# Nanobody variants against a phage head closure protein

The target is a phage head closure protein from Eubacteriales.

Target sequence: MIDSGELRDVIEIQEFTTSTDDNGFEIQDYKTMYTLRAKVKTQGTKEFMSADKSTTKLTVHVICRVRKGIDSDKYLFYNSKRWNIRHVHLMEDRQFITLTCEVSE

Starting nanobody, numbered sequentially along the chain: QWQLVESGGGLVQAGGSLRLSCTASGFTHPINEMGWYRQTAGNEREWVALISPGLIKLYADSVKGRFTISRDNAKNTVYLQMNSLKPEDTAVYYCTAEVLINPRDLDEYWGQGTPVTVSS

This is the structural model for those sequences.
Amino acid sequence: MIDSGELRDVIEIQEFTTSTDDNGFEIQDYKTMYTLRAKVKTQGTKEFMSADKSTTKLTVHVICRVRKGIDSDKYLFYNSKRWNIRHVHLMEDRQFITLTCEVSE
Amino acid sequence: QWQLVESGGGLVQAGGSLRLSCTASGFTHPINEMGWYRQTAGNEREWVALISPGLIKLYADSVKGRFTISRDNAKNTVYLQMNSLKPEDTAVYYCTAEVLINPRDLDEYWGQGTPVTVSS
């Protein structure tokens, strides 16, 4: 059971959008869908700095309350970085979700 | 000084409708999510509905299809249209507003509550 007092971080959930400016050029932008309290669990850099790290990406796990439309087509913005959401897991209480996120390149 | 002022509560017969409103004023920072909770005697407050600044709406299962939340960002006002009311909807309804103090700090504010009684 998640204690809501443990959600001490603030995150944004963003949607990638495209539009056209007044001159007809494509604009690619990330629009904030939600700003949420969350618990962010960062992986230690030691785990990535092991001897064989050729394919390892920096990963964060995020716990927040369930919200409509959060899926793997969306992005996490946290600590001035954008992260790809790779997996969304609905917890057994159906009040919280866990996001598995990898740094965006 | 900040205020959350609720209105629209009262007594209504089962099957009836009520519209709650809540106006936020005196906040110096942007208001993020707004919403409604309710509380019956002897129980914890239960979430009812919430709405994002982008007008994305979420509802508790117990009210889906009967209640509609809406929001006027220009007036910092949130509404709850409650249709097909049942006696189990009887509660004190609380308005909430979440305020983004800075990019890393969200504070939650609560209204005084407005009683709703649904008679059978």

All structures and outcomes here come from comparing computed models of the complex, not from measurements.

## 1. Glu33Tyr

Glu33Tyr in CDR1 makes a poorer predicted binder than the starting nanobody, which remains the template, the best design so far. An acid becomes an aromatic ring, but neither version docks reliably enough for contacts to explain the result.

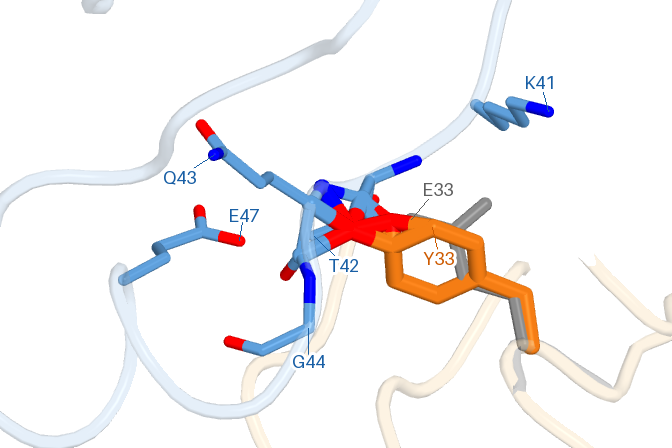
Glu33Tyr with the old binder laid onto the new pose, showing the old side chain in gray, the new in orange, and target Lys41, Thr42, Gln43, Gly44 and Glu47 in blue. Here and below, any dashes link polar atoms that lie close in one sampled model; only those that persist from model to model count as bonds in the text.

## 2. Asn32Glu

With Asn32Glu, the nanobody is a poorer predicted binder than the template. A neutral CDR1 amide becomes a longer, negatively charged side chain, and the binding position is uncertain before and after.

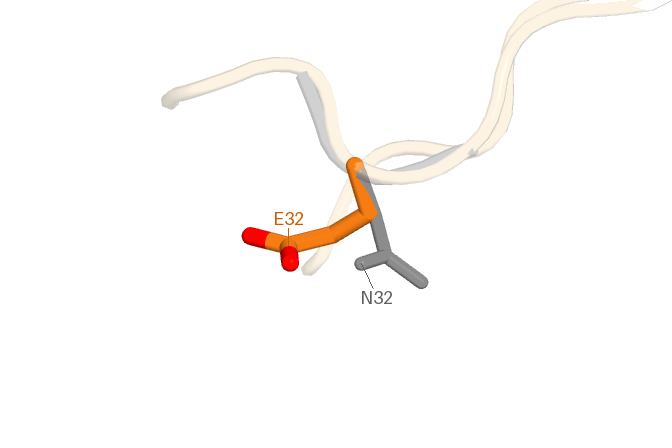
Asn32Glu, with the old binder overlaid on the new pose and no target residue close enough to draw.

## 3. Asn32Gln

Asn32Gln also gives a poorer predicted binder. The amide is kept but extended by one carbon. Both replacements so far are longer than asparagine, which may matter, though there is no trustworthy pose to check this against.

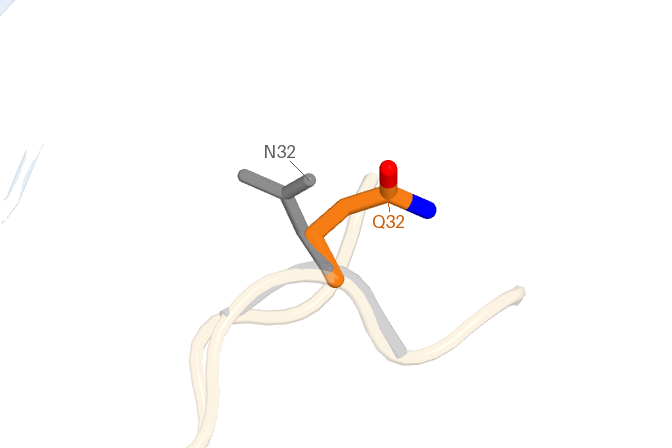
Asn32Gln, with the old binder overlaid on the new pose and no target residue nearby.

## 4. Asp105Glu

Asp105Glu in CDR3 yields a poorer predicted binder. The side chain lengthens and keeps its negative charge. Neither complex is modelled with confidence, so the cause is unknown.

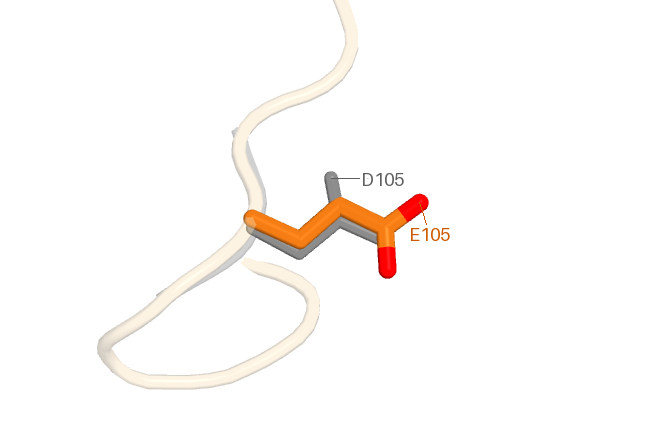
Asp105Glu, with the old binder superposed on the new pose and no target residue within drawing range.

## 5. Leu106Gln

The Leu106Gln variant is a poorer predicted binder. A hydrophobic CDR3 side chain turns polar, but the docking is too uncertain to identify a lost contact.

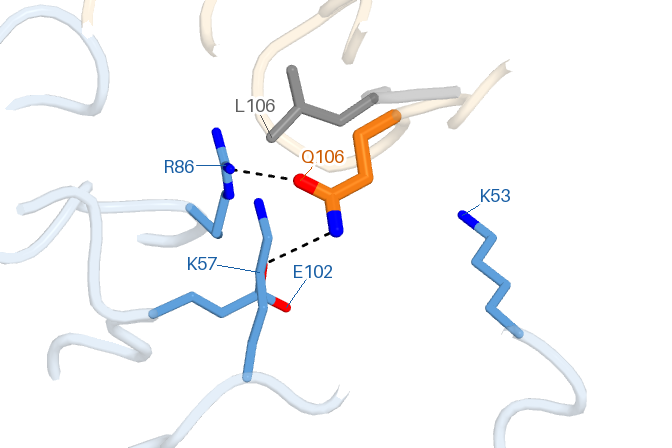
Leu106Gln, with the old binder laid onto the new pose, beside target Lys53, Lys57, Arg86 and Glu102.

## 6. Leu106Asn

Leu106Asn likewise produces a poorer predicted binder, again without a dependable pose. Amides of two lengths fall short of leucine, which suggests that its hydrophobic character is useful.

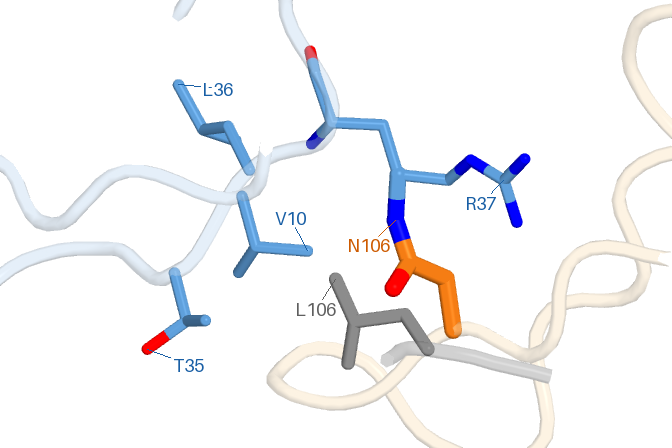
Leu106Asn with target Val10, Thr35, Leu36 and Arg37.

## 7. Leu50Asp

Leu50Asp in CDR2 leaves the nanobody a poorer predicted binder. A short acid replaces a nonpolar side chain, and the placement on the target stays unresolved.

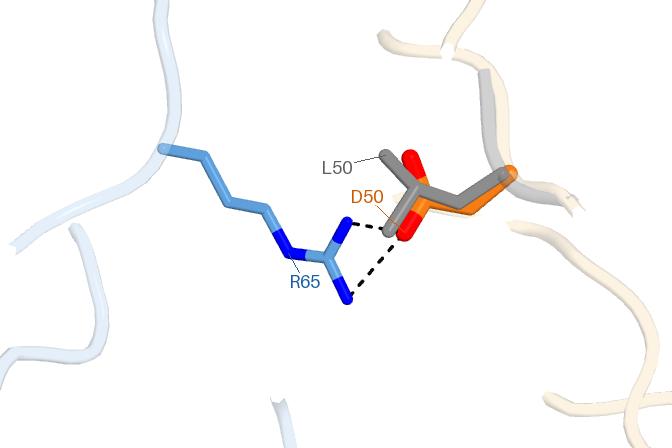
Leu50Asp near target Arg65, with the old binder overlaid on the new pose.

## 8. Leu50Tyr

Leu50Tyr makes a poorer predicted binder, so the starting sequence is still the template. Leucine fares better here than either an acid or a large aromatic, but no reliable contacts show why.

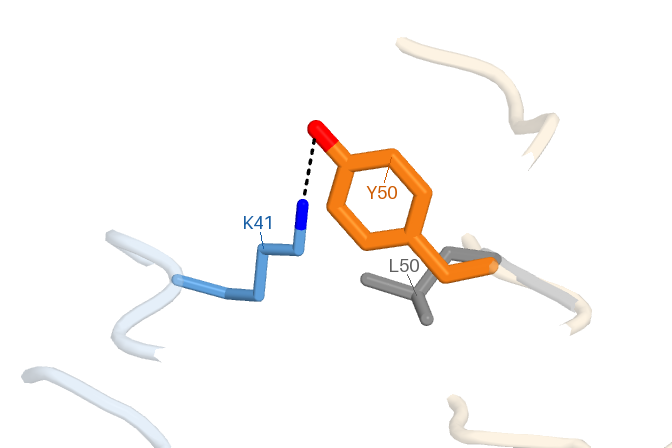
Leu50Tyr near target Lys41, with the old binder superposed on the new pose.

## 9. Lys57Ala

Lys57Ala in CDR2 gives a better predicted binder and becomes the template. The nanobody now takes a credible position on the target, with its Ala57 just grazing target Lys68.

So faint a contact is unlikely to explain the gain. Removing the lysine more plausibly relieves crowding or charge repulsion near the target loop that carries Arg67 and Lys68.

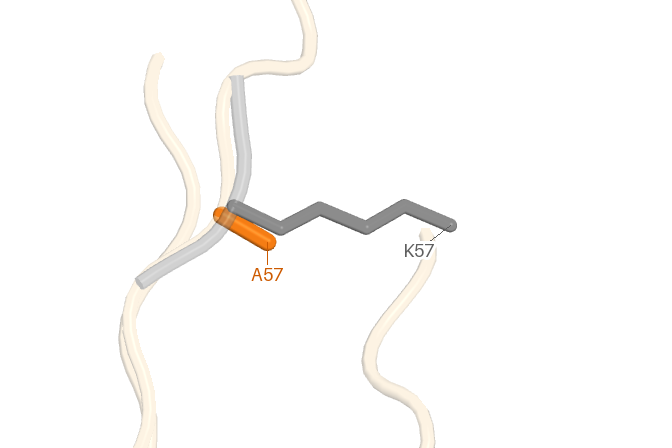
Lys57Ala, with no target residue close enough to draw.

## 10. Glu108Tyr

With Glu108Tyr in CDR3, the design is a far poorer predicted binder. Binder Glu108 has no consistent partner on the target, yet the tyrosine variant no longer docks reliably. Direct contacts do not explain this. The glutamate may support the shape of CDR3 or complement the positive charge of the site from a distance.

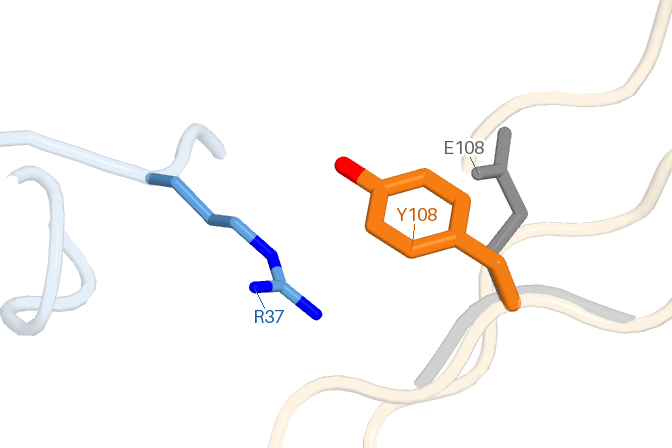
Glu108Tyr near target Arg37, with the variant laid onto the earlier design's pose.

## 11. Asp105Gln

Asp105Gln makes a far better predicted binder and joins Lys57Ala in the template. The old and new side chains both only brush target Val10, so this contact does not account for the large gain.

Glutamate, similar in length to glutamine, was unfavorable in trial 4. That points to removal of the negative charge as the benefit, although the two trials use different templates.

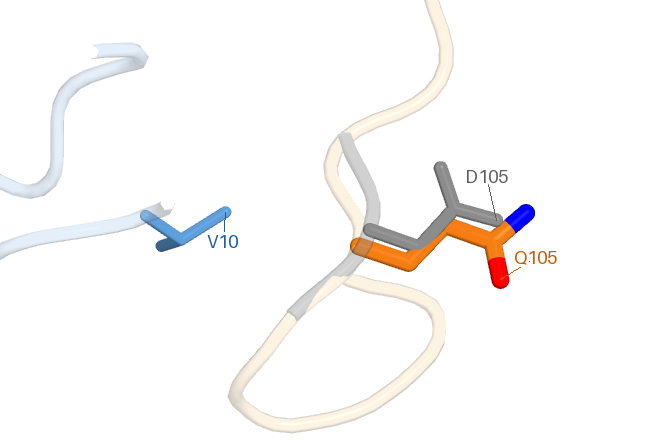
Asp105Gln beside target Val10.

## 12. Leu58Asn

Leu58Asn in CDR2 yields a better predicted binder and is carried forward. The leucine rests against target Lys68. The asparagine instead hydrogen-bonds to target Tyr34 and the backbone of target Lys68, and lies against target Arg67. An amide can both donate and accept hydrogen bonds, which probably suits this spot between a target strand and loop.

Other contacts shift too. Binder Ile56 gains packing with target Met33, and framework Asp61 forms a salt bridge with target Arg94. Binder Leu50 and Ser52 lose their close contacts with target Arg67 and Tyr34, respectively. The improvement may reflect this whole adjustment.

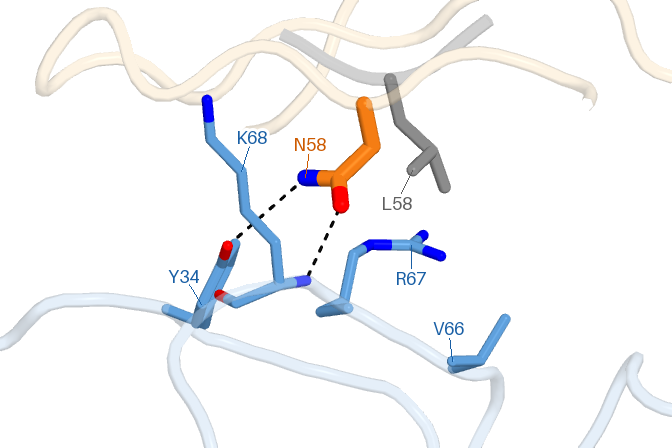
Leu58Asn with target Tyr34, Val66, Arg67 and Lys68.

## 13. Asn58Val

Asn58Val is a far poorer predicted binder, and the template keeps asparagine. Valine still sits against target Arg67, but the hydrogen bonds to target Tyr34 and the Lys68 backbone disappear. With both leucine and valine behind asparagine, the position appears to need polar bonding as well as packing.

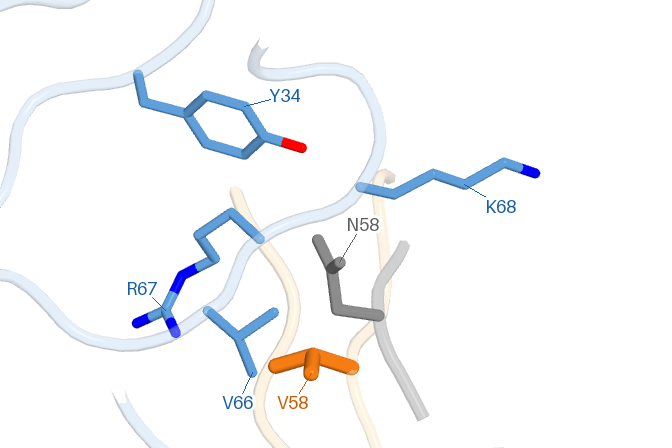
Asn58Val with target Tyr34, Val66, Arg67 and Lys68.

## 14. Glu33Tyr

On the current template, Glu33Tyr gives a far poorer predicted binder. Binder Glu33 forms a salt bridge with target Arg67, whereas the tyrosine variant has no well-defined placement. Losing the charge pair, perhaps compounded by the bulk of the ring, is a likely cause. The direction agrees with trial 1.

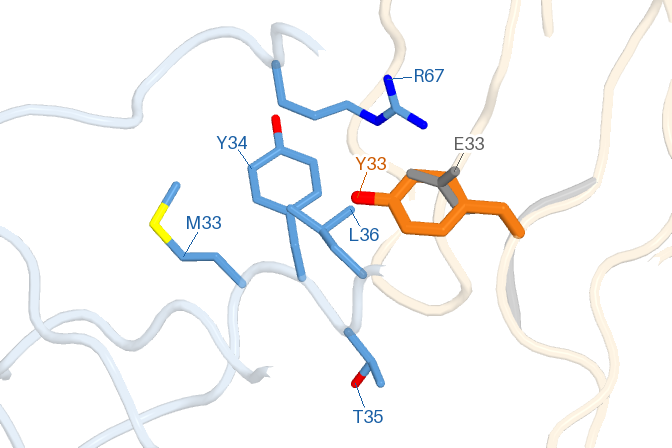
Glu33Tyr, with the variant laid onto the earlier design's pose, among target Met33, Tyr34, Thr35, Leu36 and Arg67.

## 15. Leu106Gln

Leu106Gln, repeated on this template, makes a far poorer predicted binder. Binder Leu106 nestles against Val10, Thr35, Leu36 and Arg37 on the target's strands, while glutamine keeps only the Val10 contact.

These target residues offer nonpolar surface, including the hydrocarbon part of the arginine. A branched hydrophobic side chain probably fits there better than an amide, consistent with trials 5 and 6.

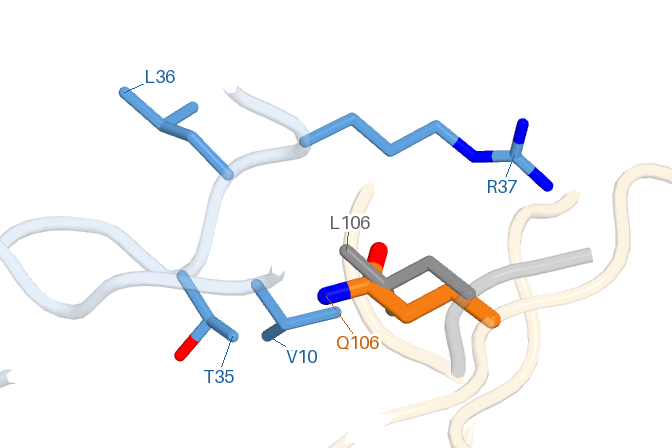
Leu106Gln with target Val10, Thr35, Leu36 and Arg37.

## 16. Leu55Gly

Leu55Gly in CDR2 gives a comparable predicted binder, and the template retains leucine. Neither residue makes a lasting contact with the target, which may be why removing the whole side chain has so little effect.

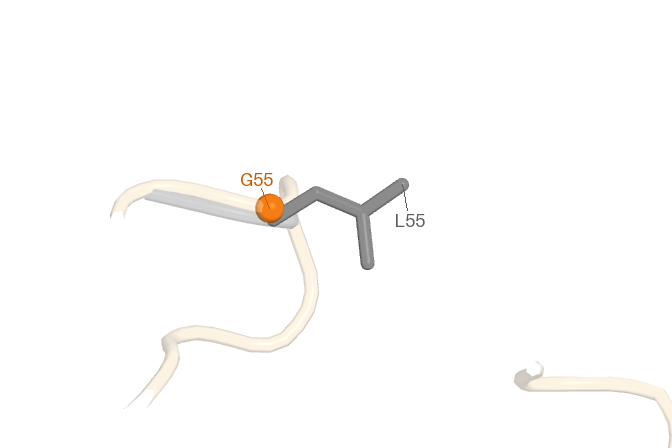
Leu55Gly, with no target residue near enough to show.

## 17. Asn32Tyr

Asn32Tyr turns the template into a far poorer predicted binder and is not kept. Binder Asn32 hydrogen-bonds to the backbone of target Thr35, whereas tyrosine only leans against that residue. Binder Glu98 and Glu108 gain salt bridges with target Arg37, but these do not rescue the variant.

A backbone hydrogen bond depends on precise distance and orientation. The short amide may have just the reach required, which would also fit the results for glutamate and glutamine.

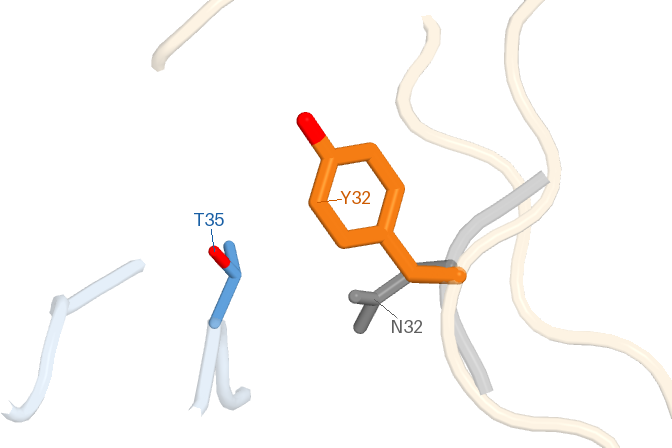
Asn32Tyr beside target Thr35.

## 18. Ser52Lys

Ser52Lys in CDR2 results in a far poorer predicted binder, leaving the template unchanged. The serine lightly contacts target Met33 and Tyr34, and with lysine the docking becomes uncertain. A long, positive side chain may crowd that strand or be repelled by target Arg67.

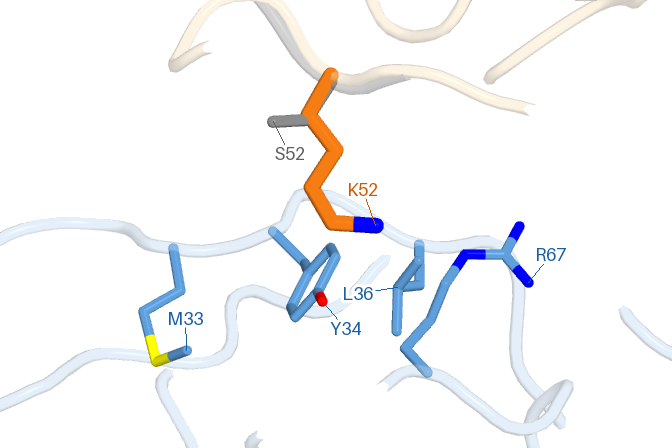
Ser52Lys, with the variant laid onto the earlier design's pose, near target Met33, Tyr34, Leu36 and Arg67.

## The best design and what the target favors

The highest-ranked variant is Lys57Ala + Leu58Asn + Asp105Gln, from trial 12. It is a far better predicted binder than the starting nanobody, and its interface is modelled with moderate confidence.

Final sequence: QWQLVESGGGLVQAGGSLRLSCTASGFTHPINEMGWYRQTAGNEREWVALISPGLIANYADSVKGRFTISRDNAKNTVYLQMNSLKPEDTAVYYCTAEVLINPRQLDEYWGQGTPVTVSS

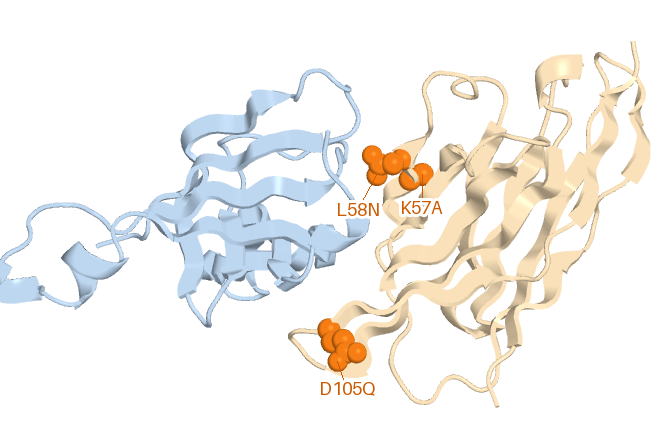
The whole final complex, with the target in pale blue, the binder in pale orange, and the side chains of Lys57Ala + Leu58Asn + Asp105Gln as orange spheres.

The predictions favor a binder that combines short amides, acids and hydrophobic packing. Binder Asn32 bonds to the backbone of target Thr35, and binder Asn58 links target Tyr34 with the Lys68 backbone. Binder Glu33 and Asp61 pair with target Arg67 and Arg94, respectively. Binder Leu106 covers target Val10 and Thr35 through Arg37, while binder Ile56 lies against target Met33, Tyr34 and Lys68. The roles of Ile56 and Asp61 rest on modelled contacts alone, since neither is varied.

Lightly contacting binder positions matter too: the predictions prefer alanine to lysine at 57, serine to lysine at 52, and neutral glutamine to an acid at 105. They also favor keeping Glu108 and, on weaker evidence, Leu50, while position 55 tolerates glycine.

By the same predictions, the things to avoid are lysine at 52 or 57 near the target's basic loop, larger side chains at 32, tyrosine in place of the acid at 33, nonpolar side chains at 58, and polar amides at 106.